# Fitting an antibody to a bacterial tautomerase family protein

How does an antibody hold a surface where charges, prolines and exposed backbone lie side by side? Charged and polar groups need partners to replace the water they lose, while nonpolar patches need a close fit. That is the problem at this site of loops and helix on a bacterial tautomerase family protein.

The target sequence: MPLVRISLRRGKSAQHIAAIRNSVYRAMVEAFNVPQNDRFILVHQHDTEEFDYDPNYLDVPRTDDLVIIQIACNNTRTIEQKKAFYQRTAELLSKEPGLRPQDVFINLLETGKENWSFGNGVAQYA

The starting antibody Fv: VH: QVQLQQSGPELVRPGASVKMSCKASGYTFTSGYMHWVKQRPGQALEWIGMIYPGKGSTTLNQKFRGKATLNVDKSSNTAYMQLSSLTSEDSAVYYCARTEGLKIYWGQGTTLTVSS VL: DIQMTQSPASLSASVGETVTITCRASENILFLLTWYQQKQGKSPQLLVYNANRLKEGVPSRFSGSGSGTQFSLKINSLQPEDFGGYFCQHDLKLPYTFGGGTKLEVK

All structures and binding changes here are the predictions of a computational model, not experimental observations. Antibody residues are marked heavy or light, and all others belong to the target. Numbering runs sequentially along each chain. Each design is made from, and compared with, the best so far, called the template.

## The helix and the neighboring loops

What happens when heavy Leu102→Asn in CDR-H3 is combined with light Phe31→Arg in CDR-L1? The predicted effect is strongly negative. In the template, the leucine lies against target Gly98, Leu99 and Arg100, and the phenylalanine covers Gln87, Ala90, Glu91 and Pro101. The new design cannot be placed reliably, so its contacts are unknown. Polar side chains probably substitute poorly for this packing, though either replacement could be responsible.

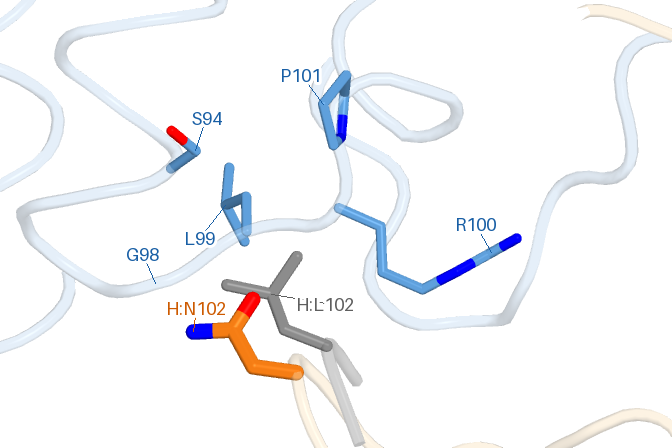
Heavy Leu102→Asn near target Gly98, Leu99 and Arg100, with the old side chain gray, the new one orange and target residues blue. Here and below, any dashes link polar atoms that lie close in one sampled model; the discussion ignores those that don't recur across predictions.

Does a conservative replacement, light Lys93→Arg in CDR-L3, matter? This design is a better predicted binder and becomes the template. Both side chains rest against target Asp59, and no new bond appears. Arginine's broad, flat guanidinium group may fit there better, but the contacts do not reveal why.

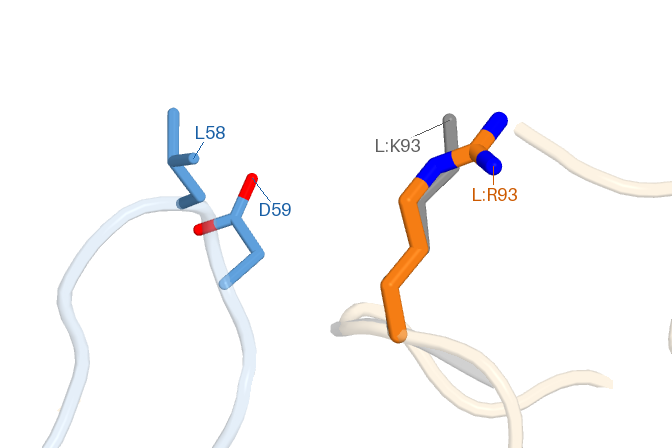
Light Lys93→Arg beside target Leu58 and Asp59.

What about shrinking two side chains, with heavy Tyr33→Thr in CDR-H1 and light Leu32→Val in CDR-L1? Predicted affinity falls sharply. The tyrosine hydrogen-bonds to the backbone of target Pro55 and Arg62 and lies against Pro61, Arg62 and Thr63, whereas threonine makes no lasting contact. Valine still meets Pro101, as leucine does. Heavy Tyr52 takes over the vacated backbone bonds but gives up its own to Asp64, and heavy Lys55 loses its salt bridge with Asp52. Neither replacement is tested alone.

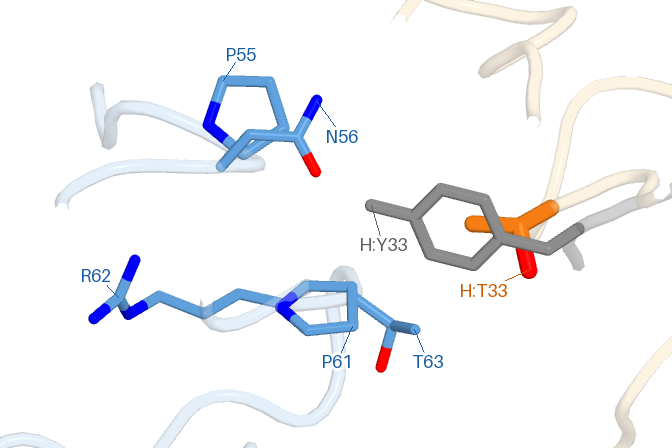
Heavy Tyr33→Thr with target Pro55, Pro61, Arg62 and Thr63.

## Around target Arg100 and Thr63

How does the template respond to heavy Thr99→Glu in CDR-H3 with light Arg53→Asn in CDR-L2? Predicted affinity rises, and both replacements are carried forward. Where threonine has no steady partner, glutamate forms a salt bridge with target Arg100. The asparagine only grazes Lys95, against which the arginine presses. Pairing opposite charges and separating like charges could both help. Meanwhile, the hydrogen bond to target Gln102 passes from the backbone of light Asp91 to light Tyr96.

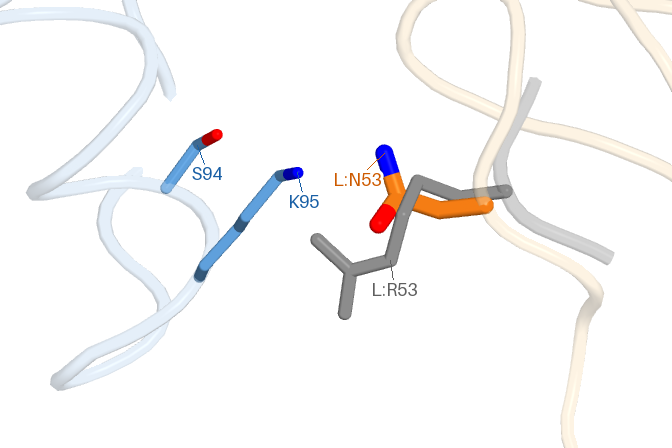
Light Arg53→Asn beside target Ser94 and Lys95.

What follows from heavy Tyr33→Leu together with light Asp91→Thr in CDR-L3? The pair is predicted to be advantageous and enters the template. Leucine keeps only the tyrosine's contact with target Thr63, so the ring's hydrogen bonds appear dispensable. The aspartate scarcely reaches Gln102, but the threonine bonds to it through its own backbone, and heavy Glu99 now also packs against Arg100. The credit cannot be divided between the replacements.

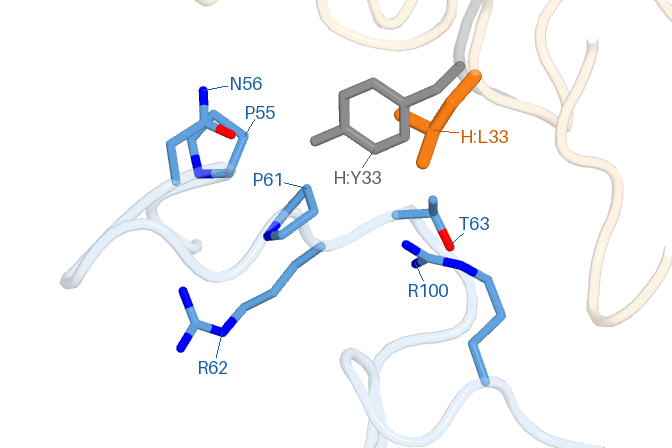
Heavy Tyr33→Leu among target Pro55, Pro61, Thr63 and Arg100.

## The helix face and the loop from Asp52 to Asp64

Suppose we restrict the backbone with heavy Gly101→Ala in CDR-H3 and light Phe31→Pro: what then? The design underperforms in silico. Alanine, like glycine, only brushes the target. Proline keeps the phenylalanine's contact with Glu91 and adds Lys95, but leaves Gln87, Ala90 and Pro101. The lost aromatic coverage is a plausible cause, although altered loop geometry could contribute.

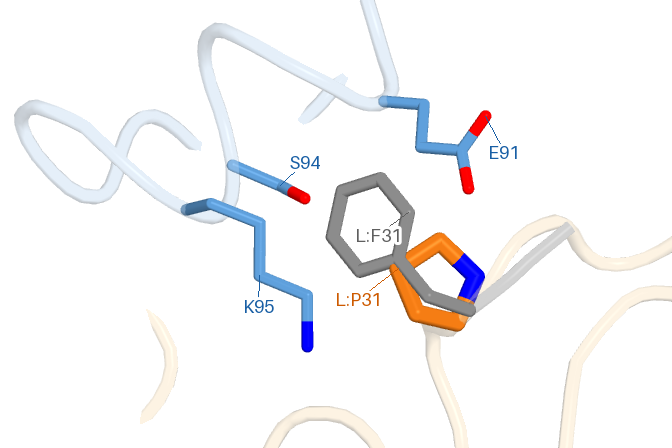
Light Phe31→Pro near target Glu91, Ser94 and Lys95, with the old binder overlaid on the new pose.

What do heavy Tyr52→Arg and heavy Ser57→Asn do in CDR-H2? Predicted binding is about unchanged, and the template stays. Tyrosine meets target Thr63 and bonds to the Asp64 backbone; arginine instead rests on Pro55 and bonds to Asn56 and the backbone of Pro55 and Arg62. Asparagine loosens the serine's contact with Pro55, and heavy Lys55 switches its salt bridge from Asp52 to Asp64. The new bonds may simply offset the contacts and hydration given up.

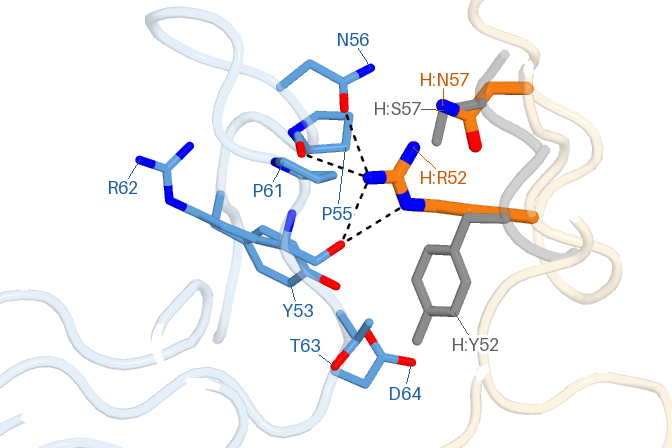
Heavy Tyr52→Arg and heavy Ser57→Asn with target Pro55, Asn56, Arg62, Thr63 and Asp64.

How would heavy Leu33→His fare alongside light Leu32→Val? The result is a far poorer predicted binder. Histidine trades the Thr63 contact for packing against Pro55, Pro61 and Arg62 and bonds to the Pro55 and Arg62 backbone. Valine retains Pro101, while heavy Tyr52 loses Thr63 and Asp64. Burying a polar ring may be costly, but this valine also accompanies heavy Thr33 in the earlier steep drop, so it remains a suspect.

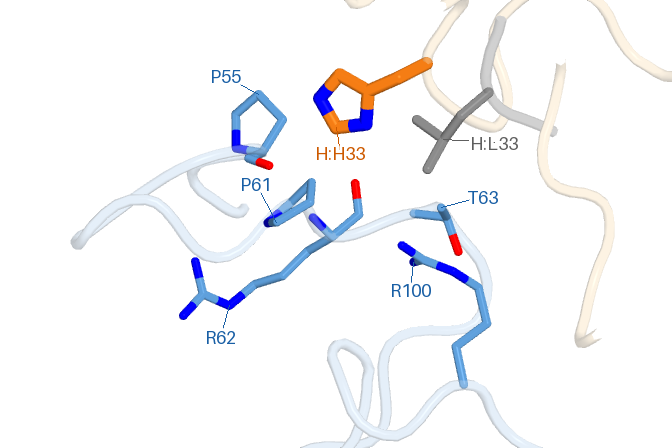
Heavy Leu33→His among target Pro55, Pro61, Arg62 and Thr63.

And heavy Gly101→His with light Phe31→Val? This pair is predicted to be severely damaging. Histidine skims target Asp65 and Gly98, much as glycine skims Arg100. Valine, like proline before it, sits against Glu91 and Lys95 without reaching Gln87, Ala90 or Pro101. Heavy Leu102 also loses Gly98. A small hydrophobic group may be unable to stand in for the ring, though the histidine could share the blame.

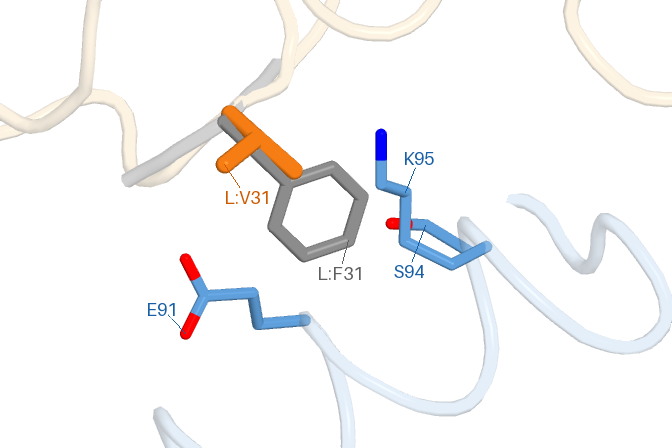
Light Phe31→Val near target Glu91, Ser94 and Lys95, with the old binder superimposed on the new pose.

Where do heavy Ser57→Leu and heavy Glu99→Pro lead? The predicted effect is negative. Leucine lies against target Pro55 just as serine does, but proline loses both the salt bridge and the packing with Arg100. Heavy Leu33 and heavy Tyr52 also come away from Thr63. Removing the charge pair is a likely explanation, though this design does not isolate it.

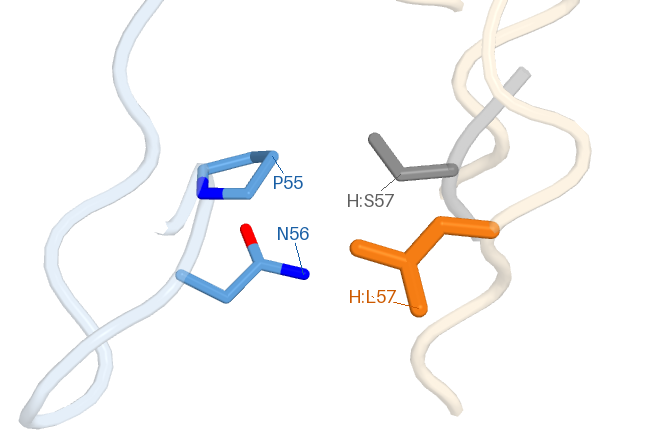
Heavy Ser57→Leu beside target Pro55 and Asn56.

## Around target Asp59, Gly98 and Pro101

What comes of light Phe31→Leu combined with a charge reversal, light Arg93→Asp? The design underperforms in silico by a wide margin. Leucine meets target Glu91 and Lys95 and misses the rest of the ring's patch. Aspartate loses the arginine's contact with Asp59, plausibly because the carboxylates repel. New hydrogen bonds from light Asn50 to Ser94 and from light Leu92 to Gln102 apparently do not compensate.

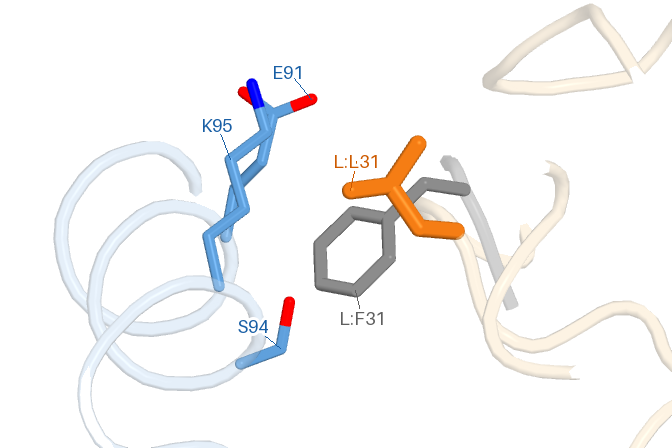
Light Phe31→Leu near target Glu91, Ser94 and Lys95, with the old binder laid over the new pose.

Do light Leu32→Ser and light Arg93→Met shift the balance? They are predicted to be tolerated, with no clear gain, and are not kept. Serine makes only glancing contact with target Pro101, and methionine has no steady hold on Asp59. Elsewhere, light Asn28 gains a bond to Gln87 and light Leu30 reaches Glu91. Such adjustments may cover the losses, and neither of the replaced side chains appears indispensable.

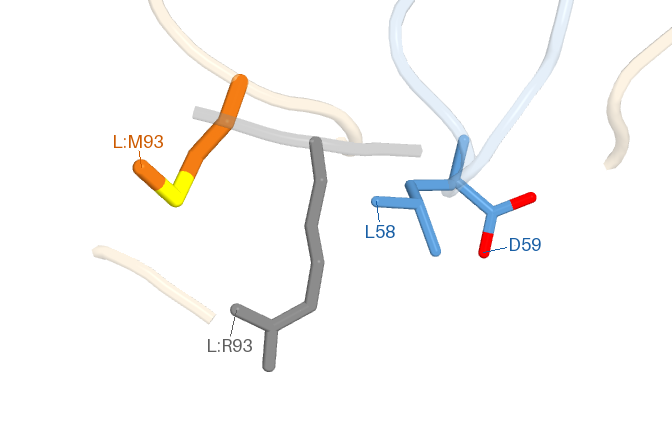
Light Arg93→Met beside target Leu58 and Asp59.

What does heavy Gly101→Thr do on its own? Predicted affinity holds about level, so glycine stays. Threonine adds faint contacts with target Asp65 and Gly98 to the existing faint one with Arg100. There seems to be room for a side chain, which points toward light Phe31 as the costly loss in the earlier pairings, without clearing the bulkier histidine.

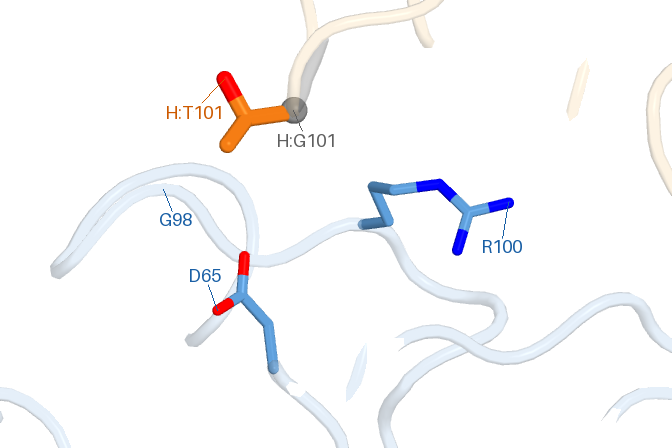
Heavy Gly101→Thr with target Asp65, Gly98 and Arg100.

What if we introduce hydroxyl groups through light Phe31→Tyr and, in CDR-L3, light Leu94→Ser? Predicted affinity falls steeply. Tyrosine preserves the ring's contacts except Ala90. Serine loses the leucine's packing against Asp59 and Pro61 and its backbone-to-backbone bond with Asp59, while light Arg93 and light Tyr96 lose their partners too. The leucine may brace this whole loop, although a cost from the tyrosine cannot be excluded.

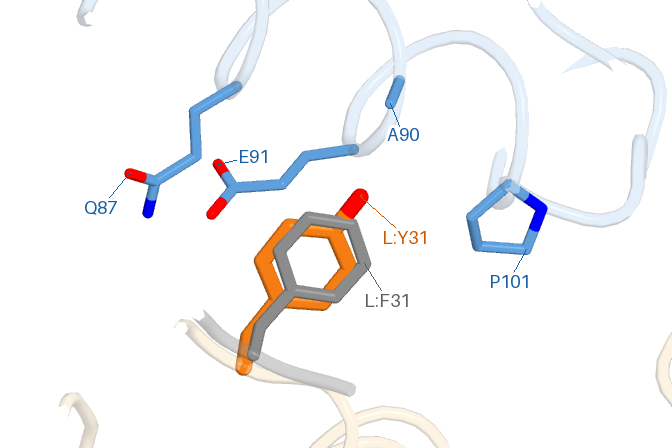
Light Phe31→Tyr with target Gln87, Ala90, Glu91 and Pro101.

## CDR-H2 beside target Thr63

How much difference do heavy Tyr52→Phe and heavy Ser57→Thr make? The predicted effect is roughly neutral, and the template stands. Phenylalanine keeps target Thr63 but, lacking a hydroxyl, loses the bond to the Asp64 backbone. Threonine meets Pro55 as serine does. The salt bridge from heavy Lys55 to Asp52 also disappears, suggesting that these polar links add little net benefit.

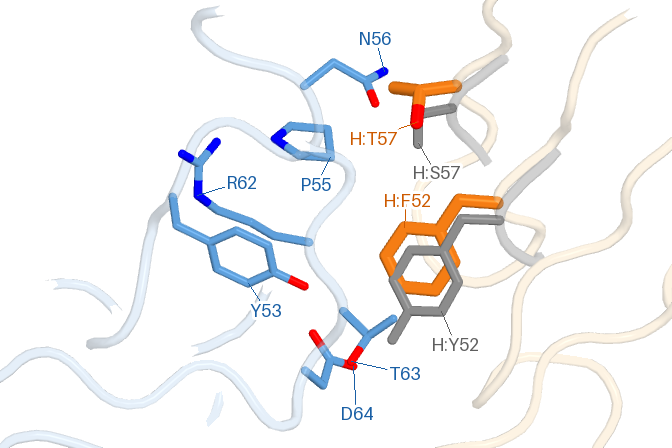
Heavy Tyr52→Phe and heavy Ser57→Thr with target Pro55, Thr63 and Asp64.

What of removing that ring altogether, with heavy Tyr52→Ser? This is predicted to be tolerated, with about the same binding, and is not adopted. Serine holds neither Thr63 nor Asp64, and heavy Ser57 slips off Pro55. The contacts do not explain why this costs so little; a residue can evidently touch the target without contributing much.

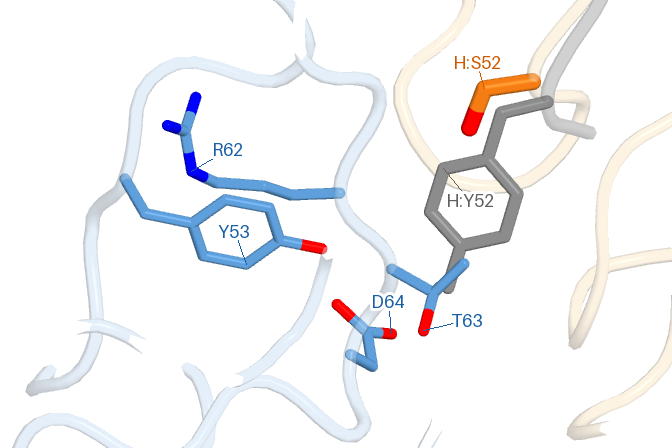
Heavy Tyr52→Ser near target Tyr53, Arg62, Thr63 and Asp64.

## The whole interface

The best design overall carries heavy Tyr33→Leu, heavy Thr99→Glu, light Arg53→Asn, light Asp91→Thr and light Lys93→Arg. It is a far better predicted binder than the start, and its interface is modelled with confidence.

Its sequence: VH: QVQLQQSGPELVRPGASVKMSCKASGYTFTSGLMHWVKQRPGQALEWIGMIYPGKGSTTLNQKFRGKATLNVDKSSNTAYMQLSSLTSEDSAVYYCAREEGLKIYWGQGTTLTVSS VL: DIQMTQSPASLSASVGETVTITCRASENILFLLTWYQQKQGKSPQLLVYNANNLKEGVPSRFSGSGSGTQFSLKINSLQPEDFGGYFCQHTLRLPYTFGGGTKLEVK

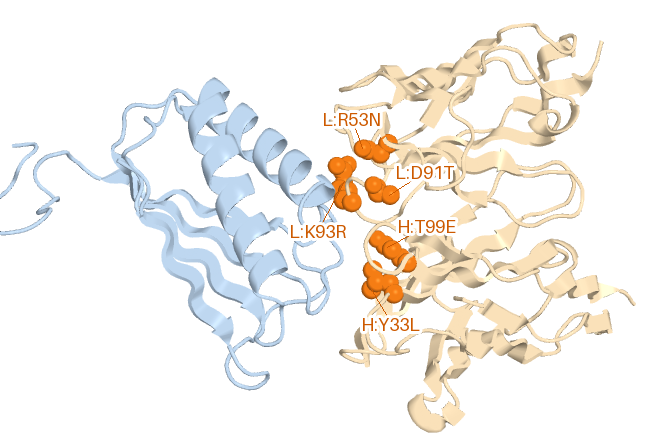
The final complex, with the target pale blue, the binder pale orange and side chains that differ from the start as orange spheres.

So what does this target want? The predictions favor nonpolar packing from light Phe31 across the helix and Pro101, light Leu94 against Asp59 and Pro61, and heavy Leu102 along Ser94 and Gly98 to Arg100. Every design replacing one of these underperforms in silico, though always with a second replacement present.

Around them, the predictions favor acidic heavy Glu99 facing Arg100 together with neutral light Asn53 near Lys95, and aliphatic heavy Leu33 on Thr63 together with uncharged light Thr91 at Gln102. Light Arg93 beside Asp59 is preferred to lysine, the only gain traced to a single replacement. Heavy position 52 accepts varied side chains, and heavy positions 57 and 101 allow some latitude.

The predictions argue against smaller or more polar residues at the nonpolar anchors, an acid facing Asp59, and removing the partner of Arg100. They also disfavor valine at light 32 combined with threonine or histidine at heavy 33. On this surface, extra hydrogen bonds are no guarantee of better predicted binding.